Varying a nanobody against an ArsR family regulator

The target is a bacterial transcriptional regulator of the ArsR family. The site of interest spans helices, strands and a short loop, and mixes hydrophobic side chains with charged ones.

Target sequence: MKHLSEEILEEWAELLKALAHPIRLRILATLIEGRQCVKNLSELLKISQPNVSQHLGILRNKGIVGCKRDGSVVCYYIKDERALKIYEILSKEVTKWQETSSH

Starting nanobody: QVQLQESGGGLVQPGGSLRLSCAASGFEVRYSAMSWVRQAPGEGREWVSGISGLTGSTDYADSVKGRFTIARDNVKNTLYLLMDSLKSDDTAVYYCAKGNFGLDFRDLSNIDSWGQGTQVTVSS

This is the structural model for those sequences.
């Protein structure tokens, strides 16, 4: 690992820590699997507004999720492509299992 | 650095077909909201079609449904627009456009990168 600095390893660790929570993974899945801008995450996830806001704050502070105003409503989106790649790796195991089970 | 390069435009007769391509670099089309947007002479920009999501969900403007097909090649990192049954009203500059994953690609304000455009002219 001749080209990995301590700064790079620390950055990777912070990314992984930001994703390492069931609620934050569910937020990520909701944003990735939605067709368009996702609103009302508290209702979709059946989690209190303050709790969802706390987890969104973690994801936003790390640059994983962004938000954009659409009139009076805030839309959330995925900002860090690495989160999409990590999610896709994880979701392939579920899809692979389901396809095998139906054949 | 994000770059989008369109190609495949040209002159075609009514009822003809064209395939537009958009070579992308600096990002992966699989992880973006990708669109085709067109601008006819003297008109504003009109969203035509989009593709987003890990499964590649697509949508189309009513004016092109059934005639146009958006597709992406995640290995070549290229976006396509297959245009069939072309009409004179389809004459425009066609732009490849990118937005962040999860934003509504029908809303042009969500587009953060544009190609230079390729001219499509439908005339006899």
């Amino acid at each position: 690992m001749k080209h990995l600095s301590e700064e790079i390893l620390e950055e990777w660790a912070e990314l992984l820590k930001a994703l390492a929570h069931p609620i934050r993974l569910r937020i990520l899945a909701t944003l990735i699997e939605g067709r368009q801008c996702v609103k009302n995450l508290s209702e979709l996830l059946k989690i209190s507004q303050p709790n969802v806001s706390q987890h969104l704050g973690i994801l936003r502070n790390k640059g994983i999720v962004g938000c954009k105003r659409d009139g009076s409503v805030v839309c959330y989106y995925i900002k860090d492509e690495r989160a999409l790649k990590i999610y896709e790796i994880l979701s392939k195991e579920v899809t692979k299992w389901q396809e095998t089970s139906s054949h | 650095q994000v770059q989008l390069q369109e190609s495949g435009g040209g002159l075609v007769q009514p009822g003809g077909s064209l395939r537009l391509s958009c070579a992308a670099s600096g990002f992966e089309v699989r992880y973006s909201a990708m669109s085709w947007v067109r601008q006819a002479p003297g008109e504003g920009r009109e969203w035509v079609s989009g593709i987003s999501g890990l499964t590649g969900s697509t949508d189309y403007a009513d004016s092109v449904k059934g005639r146009f097909t958006i597709a992406r090649d995640n290995v070549k990192n290229t976006l396509y627009l297959l245009m069939d049954s072309l009409k004179s009203d389809d004459t425009a500059v066609y732009y490849c456009a990118k937005g962040n994953f999860g934003l509504d690609f029908r809303d042009l304000s969500n587009i953060d990168s544009w190609g230079q455009g390729t001219q499509v002219t439908v005339s006899s």

Every effect on binding described here, like every structure, is computed rather than measured in a laboratory. Each trial makes one mutation in the template, meaning the best design so far. Residues are numbered sequentially along each chain, not by an antibody scheme.

1. N100Y, in the binder's CDR3, gives a predicted interface far better than that of the starting design. With Asn100 the nanobody has no reliable placement on the target, whereas Tyr100 rests against the target's Tyr77 and Lys79. An aromatic ring offers a broad face to another ring and to lysine's hydrocarbon stem, which probably helps anchor the loop. This variant becomes the template.

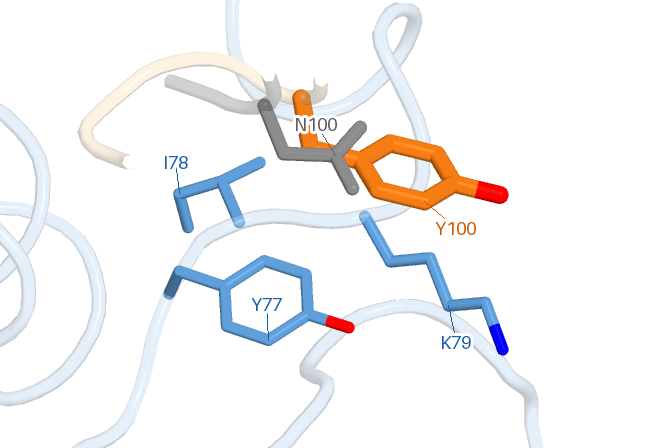
N100Y beside the target's Tyr77, Ile78 and Lys79, with the old side chain in gray, the new one in orange and target residues in blue. Throughout, dashed lines are the polar contacts of just the one model drawn; the description keeps to bonds found in a majority of the models.

2. L103M, also in CDR3, pushes predicted binding sharply downward. Leu103 sits against the target's Cys37 and Tyr77, while methionine keeps Tyr77 and trades Cys37 for Lys68. The binder's Asn110 loses its packing on that lysine, and a new backbone hydrogen bond from binder Phe101 to target Ile78 does not compensate. Leucine's compact, branched shape may simply fit better.

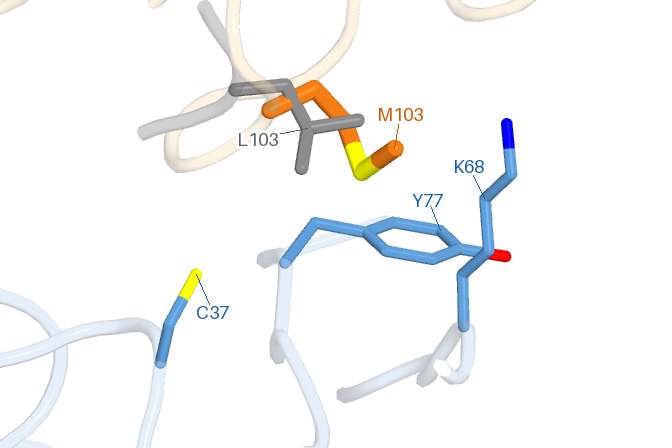
L103M with the target's Cys37, Lys68 and Tyr77.

3. The L103Y variant is predicted to bind far less strongly than the template. Leucine's contacts with target Cys37 and Tyr77 give way to a complex with no dependable arrangement. Tyrosine may be too bulky or too polar for this spot.

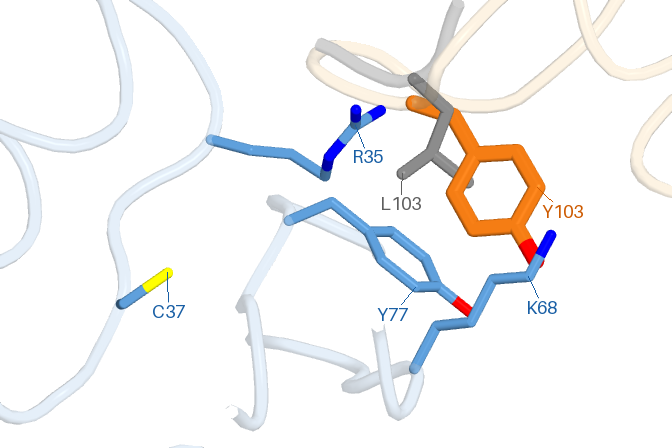
L103Y among the target's Arg35, Cys37, Lys68 and Tyr77.

4. Relative to the template, Y100E greatly weakens the modelled association. The ring that lies against target Tyr77 and Lys79 is gone, and the nanobody can no longer be placed with confidence. Glutamate could in principle pair with the lysine, but charge appears to be a poor substitute for aromatic surface.

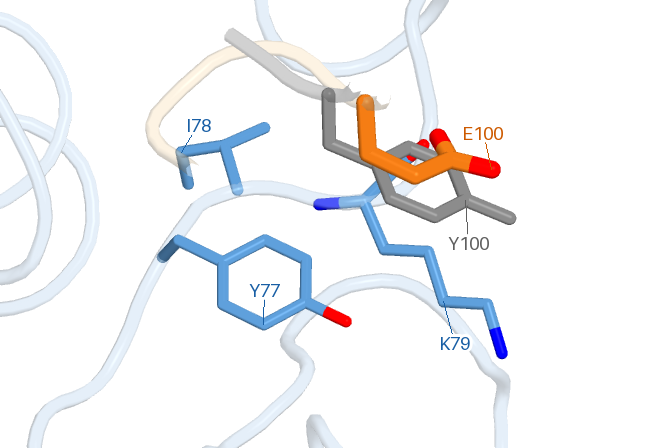
Y100E near the target's Tyr77, Ile78 and Lys79.

5. The model estimates that L54T, in CDR2, diminishes binding. Leu54 only grazes the target's Ile32 and Glu88, and the shorter threonine makes no lasting contact. In CDR3, Phe101 gains contacts with target Ile78, but the binder's Gly102 and Leu103 both let go of target Cys37. Even a light hydrophobic touch may help seat the neighboring loop.

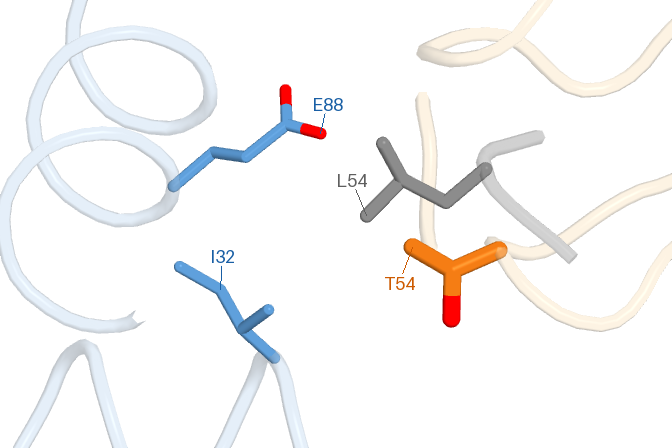
L54T alongside the target's Ile32 and Glu88.

6. With V29F, in CDR1, the computed interface is worse than the template's. Neither valine nor phenylalanine steadily touches the target. Around target Glu81, the binder's Glu28 exchanges a backbone hydrogen bond for packing, and its Tyr31 and Ser32 gain contacts. These changes do not explain the decline.

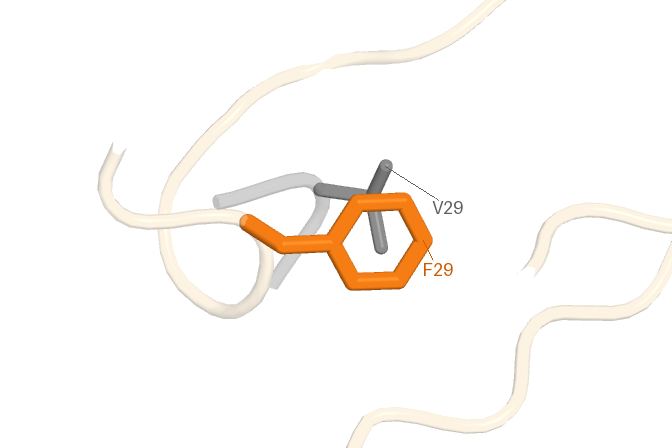
V29F, with no target residue close enough to be drawn.

7. S109Y, in CDR3, moves expected binding downward. Ser109 hydrogen-bonds to the target's Lys68 through both backbone and side chain, while tyrosine finds no consistent partner. The binder's Asn110 also stops packing on that lysine. Both side chains carry a hydroxyl, but tyrosine presumably holds it too far out.

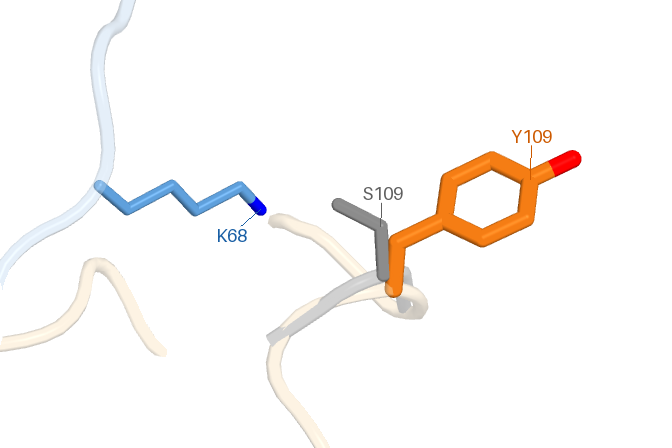
S109Y next to the target's Lys68.

8. In the prediction, the Y100V variant binds much less strongly than the template. Tyrosine's packing on target Tyr77 and Lys79 disappears, along with any well-defined binding position. Valine is hydrophobic but short, suggesting that this position needs reach or a flat ring as well.

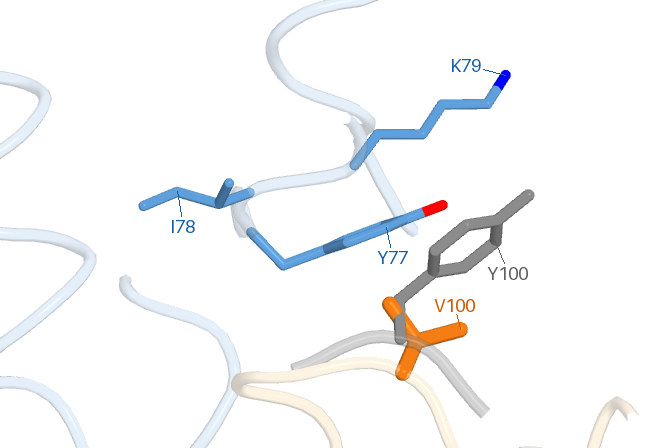
Y100V with the target's Tyr77, Ile78 and Lys79.

9. Compared with the template, L103F severely weakens the predicted association. Leucine nestles against target Cys37 and Tyr77, but phenylalanine leaves the docking uncertain. Since it lacks tyrosine's hydroxyl and also fares badly, the ring's bulk or shape is the likelier problem for both.

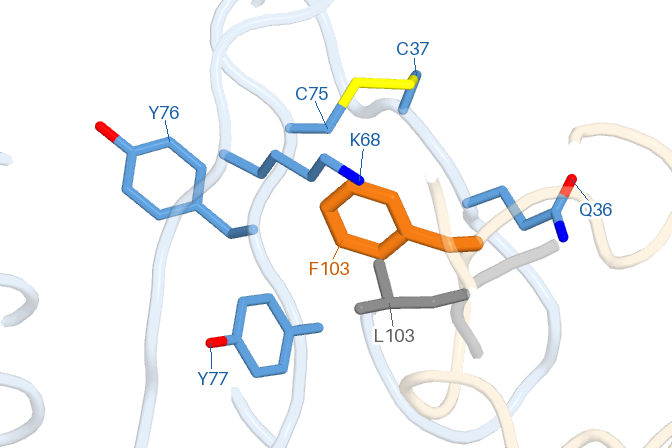
L103F amid target residues including Cys37, Lys68 and Tyr77.

10. By the model's estimate, S32Y in CDR1 boosts binding greatly. Ser32 has no stable contact, whereas Tyr32 reaches the target's Glu81, both packing against it and forming a hydrogen bond. The nanobody shifts: its Tyr31 also meets Glu81, and its Leu54 settles onto target Ile32 and makes a backbone hydrogen bond with target Glu33. Some contacts go, including binder Tyr100 with target Lys79, but the new seating apparently outweighs them. The template now carries N100Y and S32Y.

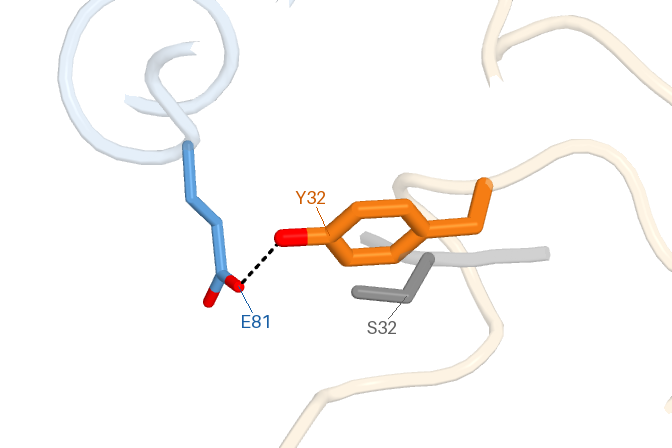
S32Y beside the target's Glu81.

11. For R30Y, also in CDR1, the predicted interface is worse than that of the new template. Arg30 forms a salt bridge with the target's Glu88, despite lying near its positively charged Lys92. Tyrosine packs on Glu88 and hydrogen-bonds to it, but the nanobody moves and its Leu54 loses contacts with target Ile32, Glu33 and Tyr87. The charge pair seems more valuable than its neutral replacement.

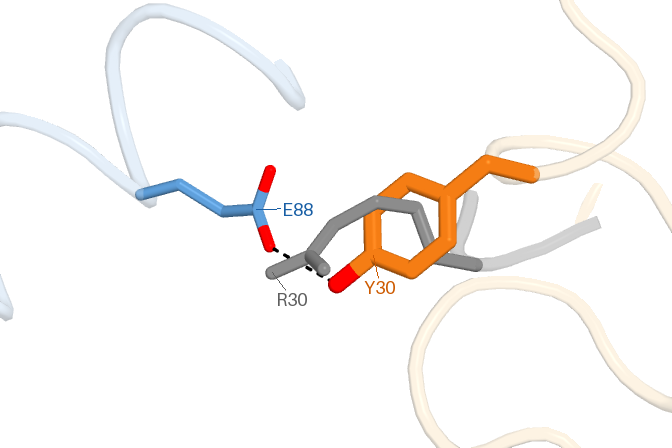
R30Y near the target's Glu88.

12. D104Y, in CDR3, drives modelled binding steeply downward. Asp104 lies against the target's Gln36, and with tyrosine no convincing complex emerges. The large ring may crowd the target's loop, though the lost charge could also matter.

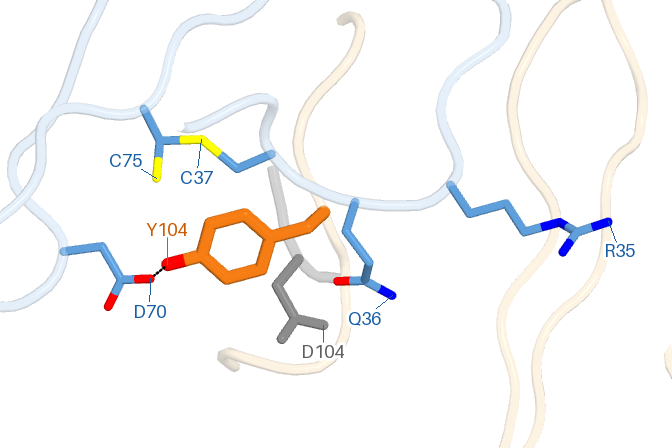
D104Y with the target's Arg35, Gln36, Cys37, Asp70 and Cys75.

13. L103F, now made with the binder's Tyr32 in place, is expected to bind far less strongly than the template. Leucine here packs only on target Tyr77, yet phenylalanine again leaves the nanobody without a clear placement. The preference for leucine thus holds in both templates.

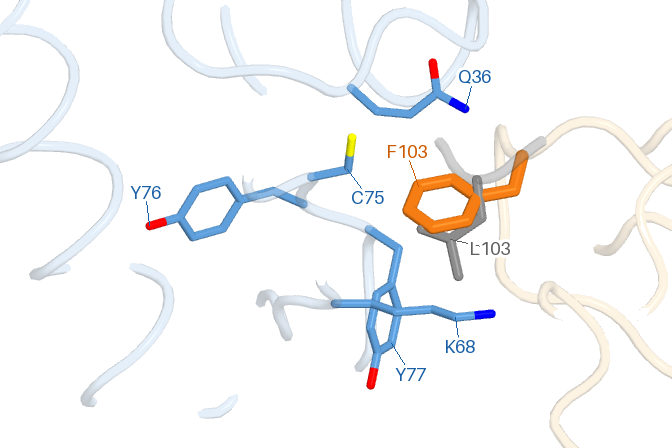
L103F among target residues including Gln36, Lys68 and Tyr77.

14. Relative to the template, S57I in CDR2 greatly weakens the computed association. Ser57 hydrogen-bonds to the target's Arg35, while isoleucine, with no hydroxyl, can only lean against it. The binder's Leu54 also loses its hold on target Ile32, Glu33 and Tyr87. A small polar residue probably helps keep CDR2 seated.

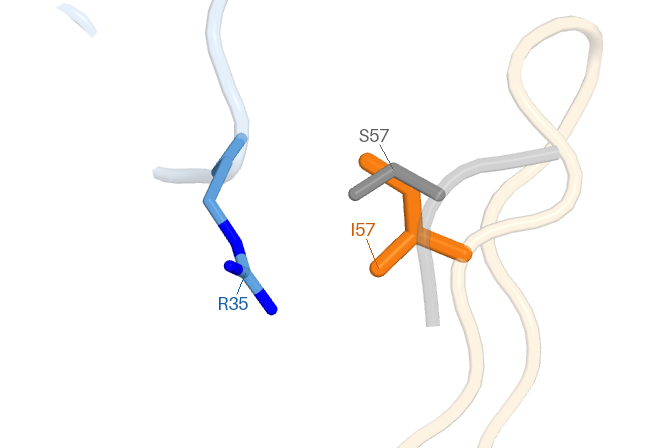
S57I next to the target's Arg35.

15. The model estimates that Y32P sharply diminishes binding. Proline still touches target Glu81 but cannot donate tyrosine's hydrogen bond. The nanobody shifts, and its Leu54 loses contacts with target Ile32 and Glu33. A new salt bridge from binder Lys98 to Glu81 is apparently too little compensation.

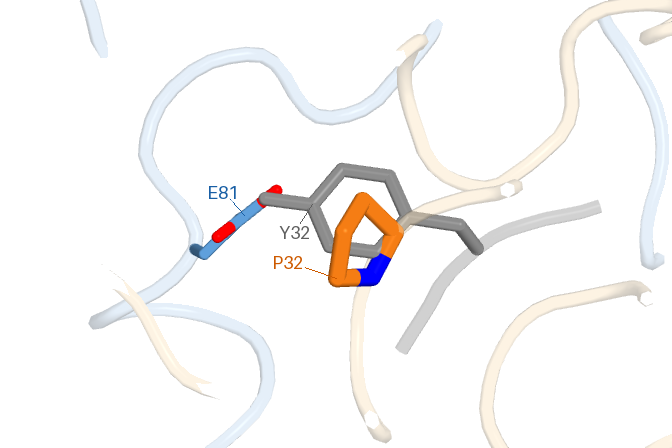
Y32P alongside the target's Glu81.

16. Y32H yields a predicted interface far worse than the template's. Histidine keeps both the hydrogen bond and the packing with target Glu81, so the local contacts do not explain the drop. The binder's Leu54 again loses contacts with target Ile32, Glu33 and Tyr87, hinting that tyrosine's greater length supports a better overall orientation.

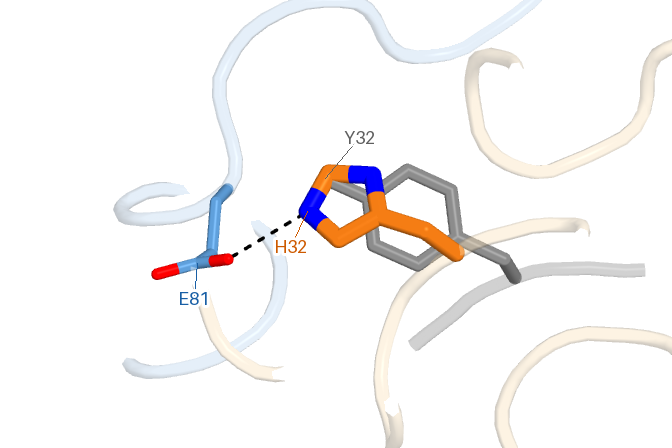
Y32H with the target's Glu81.

17. Y100P sends predicted binding a long way down. Tyr100 rests on the target's Tyr77, whereas the proline variant has no trustworthy position on the target. Proline removes the aromatic ring and constrains the backbone, and either change could unsettle CDR3.

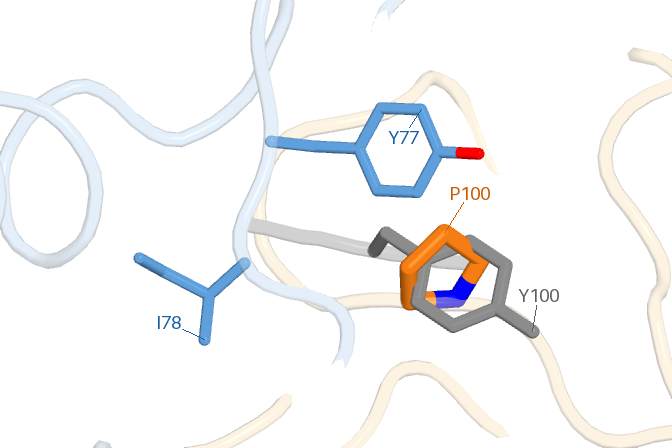
Y100P beside the target's Tyr77 and Ile78.

The best design of the series carries S32Y and N100Y. It ranks far above the start, and its interface is predicted with confidence.

Final nanobody: QVQLQESGGGLVQPGGSLRLSCAASGFEVRYYAMSWVRQAPGEGREWVSGISGLTGSTDYADSVKGRFTIARDNVKNTLYLLMDSLKSDDTAVYYCAKGYFGLDFRDLSNIDSWGQGTQVTVSS

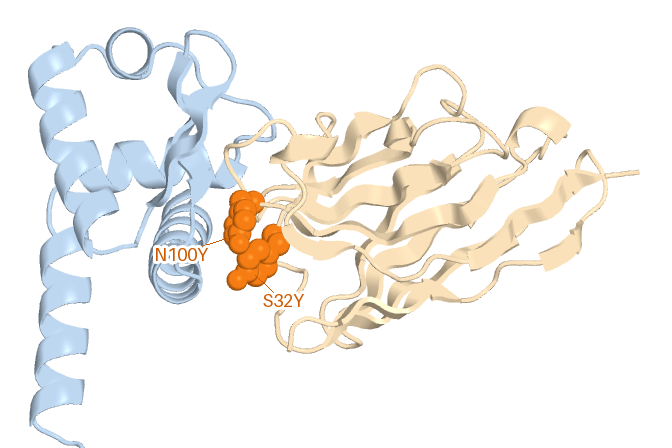
The whole final complex, with the target in pale blue, the binder in pale orange and the side chains changed by S32Y and N100Y as orange spheres.

What does this target want from a binder? The predictions favor tyrosine at two binder positions: 100, lying against target Tyr77, and 32, packing on and hydrogen-bonding to target Glu81. They also favor leucine at binder position 103, a second partner for Tyr77, and at 54, where it meets target Ile32, Tyr87 and Glu88.

Around these, the predictions favor well-matched polar residues on the binder: Arg30 for target Glu88, Ser57 for target Arg35, Asp104 for target Gln36 and Ser109 for target Lys68. In the final model, binder Phe101 also packs on target Ile32, Ile78 and Leu84, and the CDR3 backbone hydrogen-bonds to the target's backbone, though no trial tests these features directly.

The predictions disfavor smaller side chains at binder positions 32 and 100, even histidine at 32, as well as methionine or aromatic rings at 103, threonine at 54 and phenylalanine at 29. They also weigh against giving up the salt bridge at 30 or putting bulky residues at 57, 104 and 109, where short polar side chains already reach the target.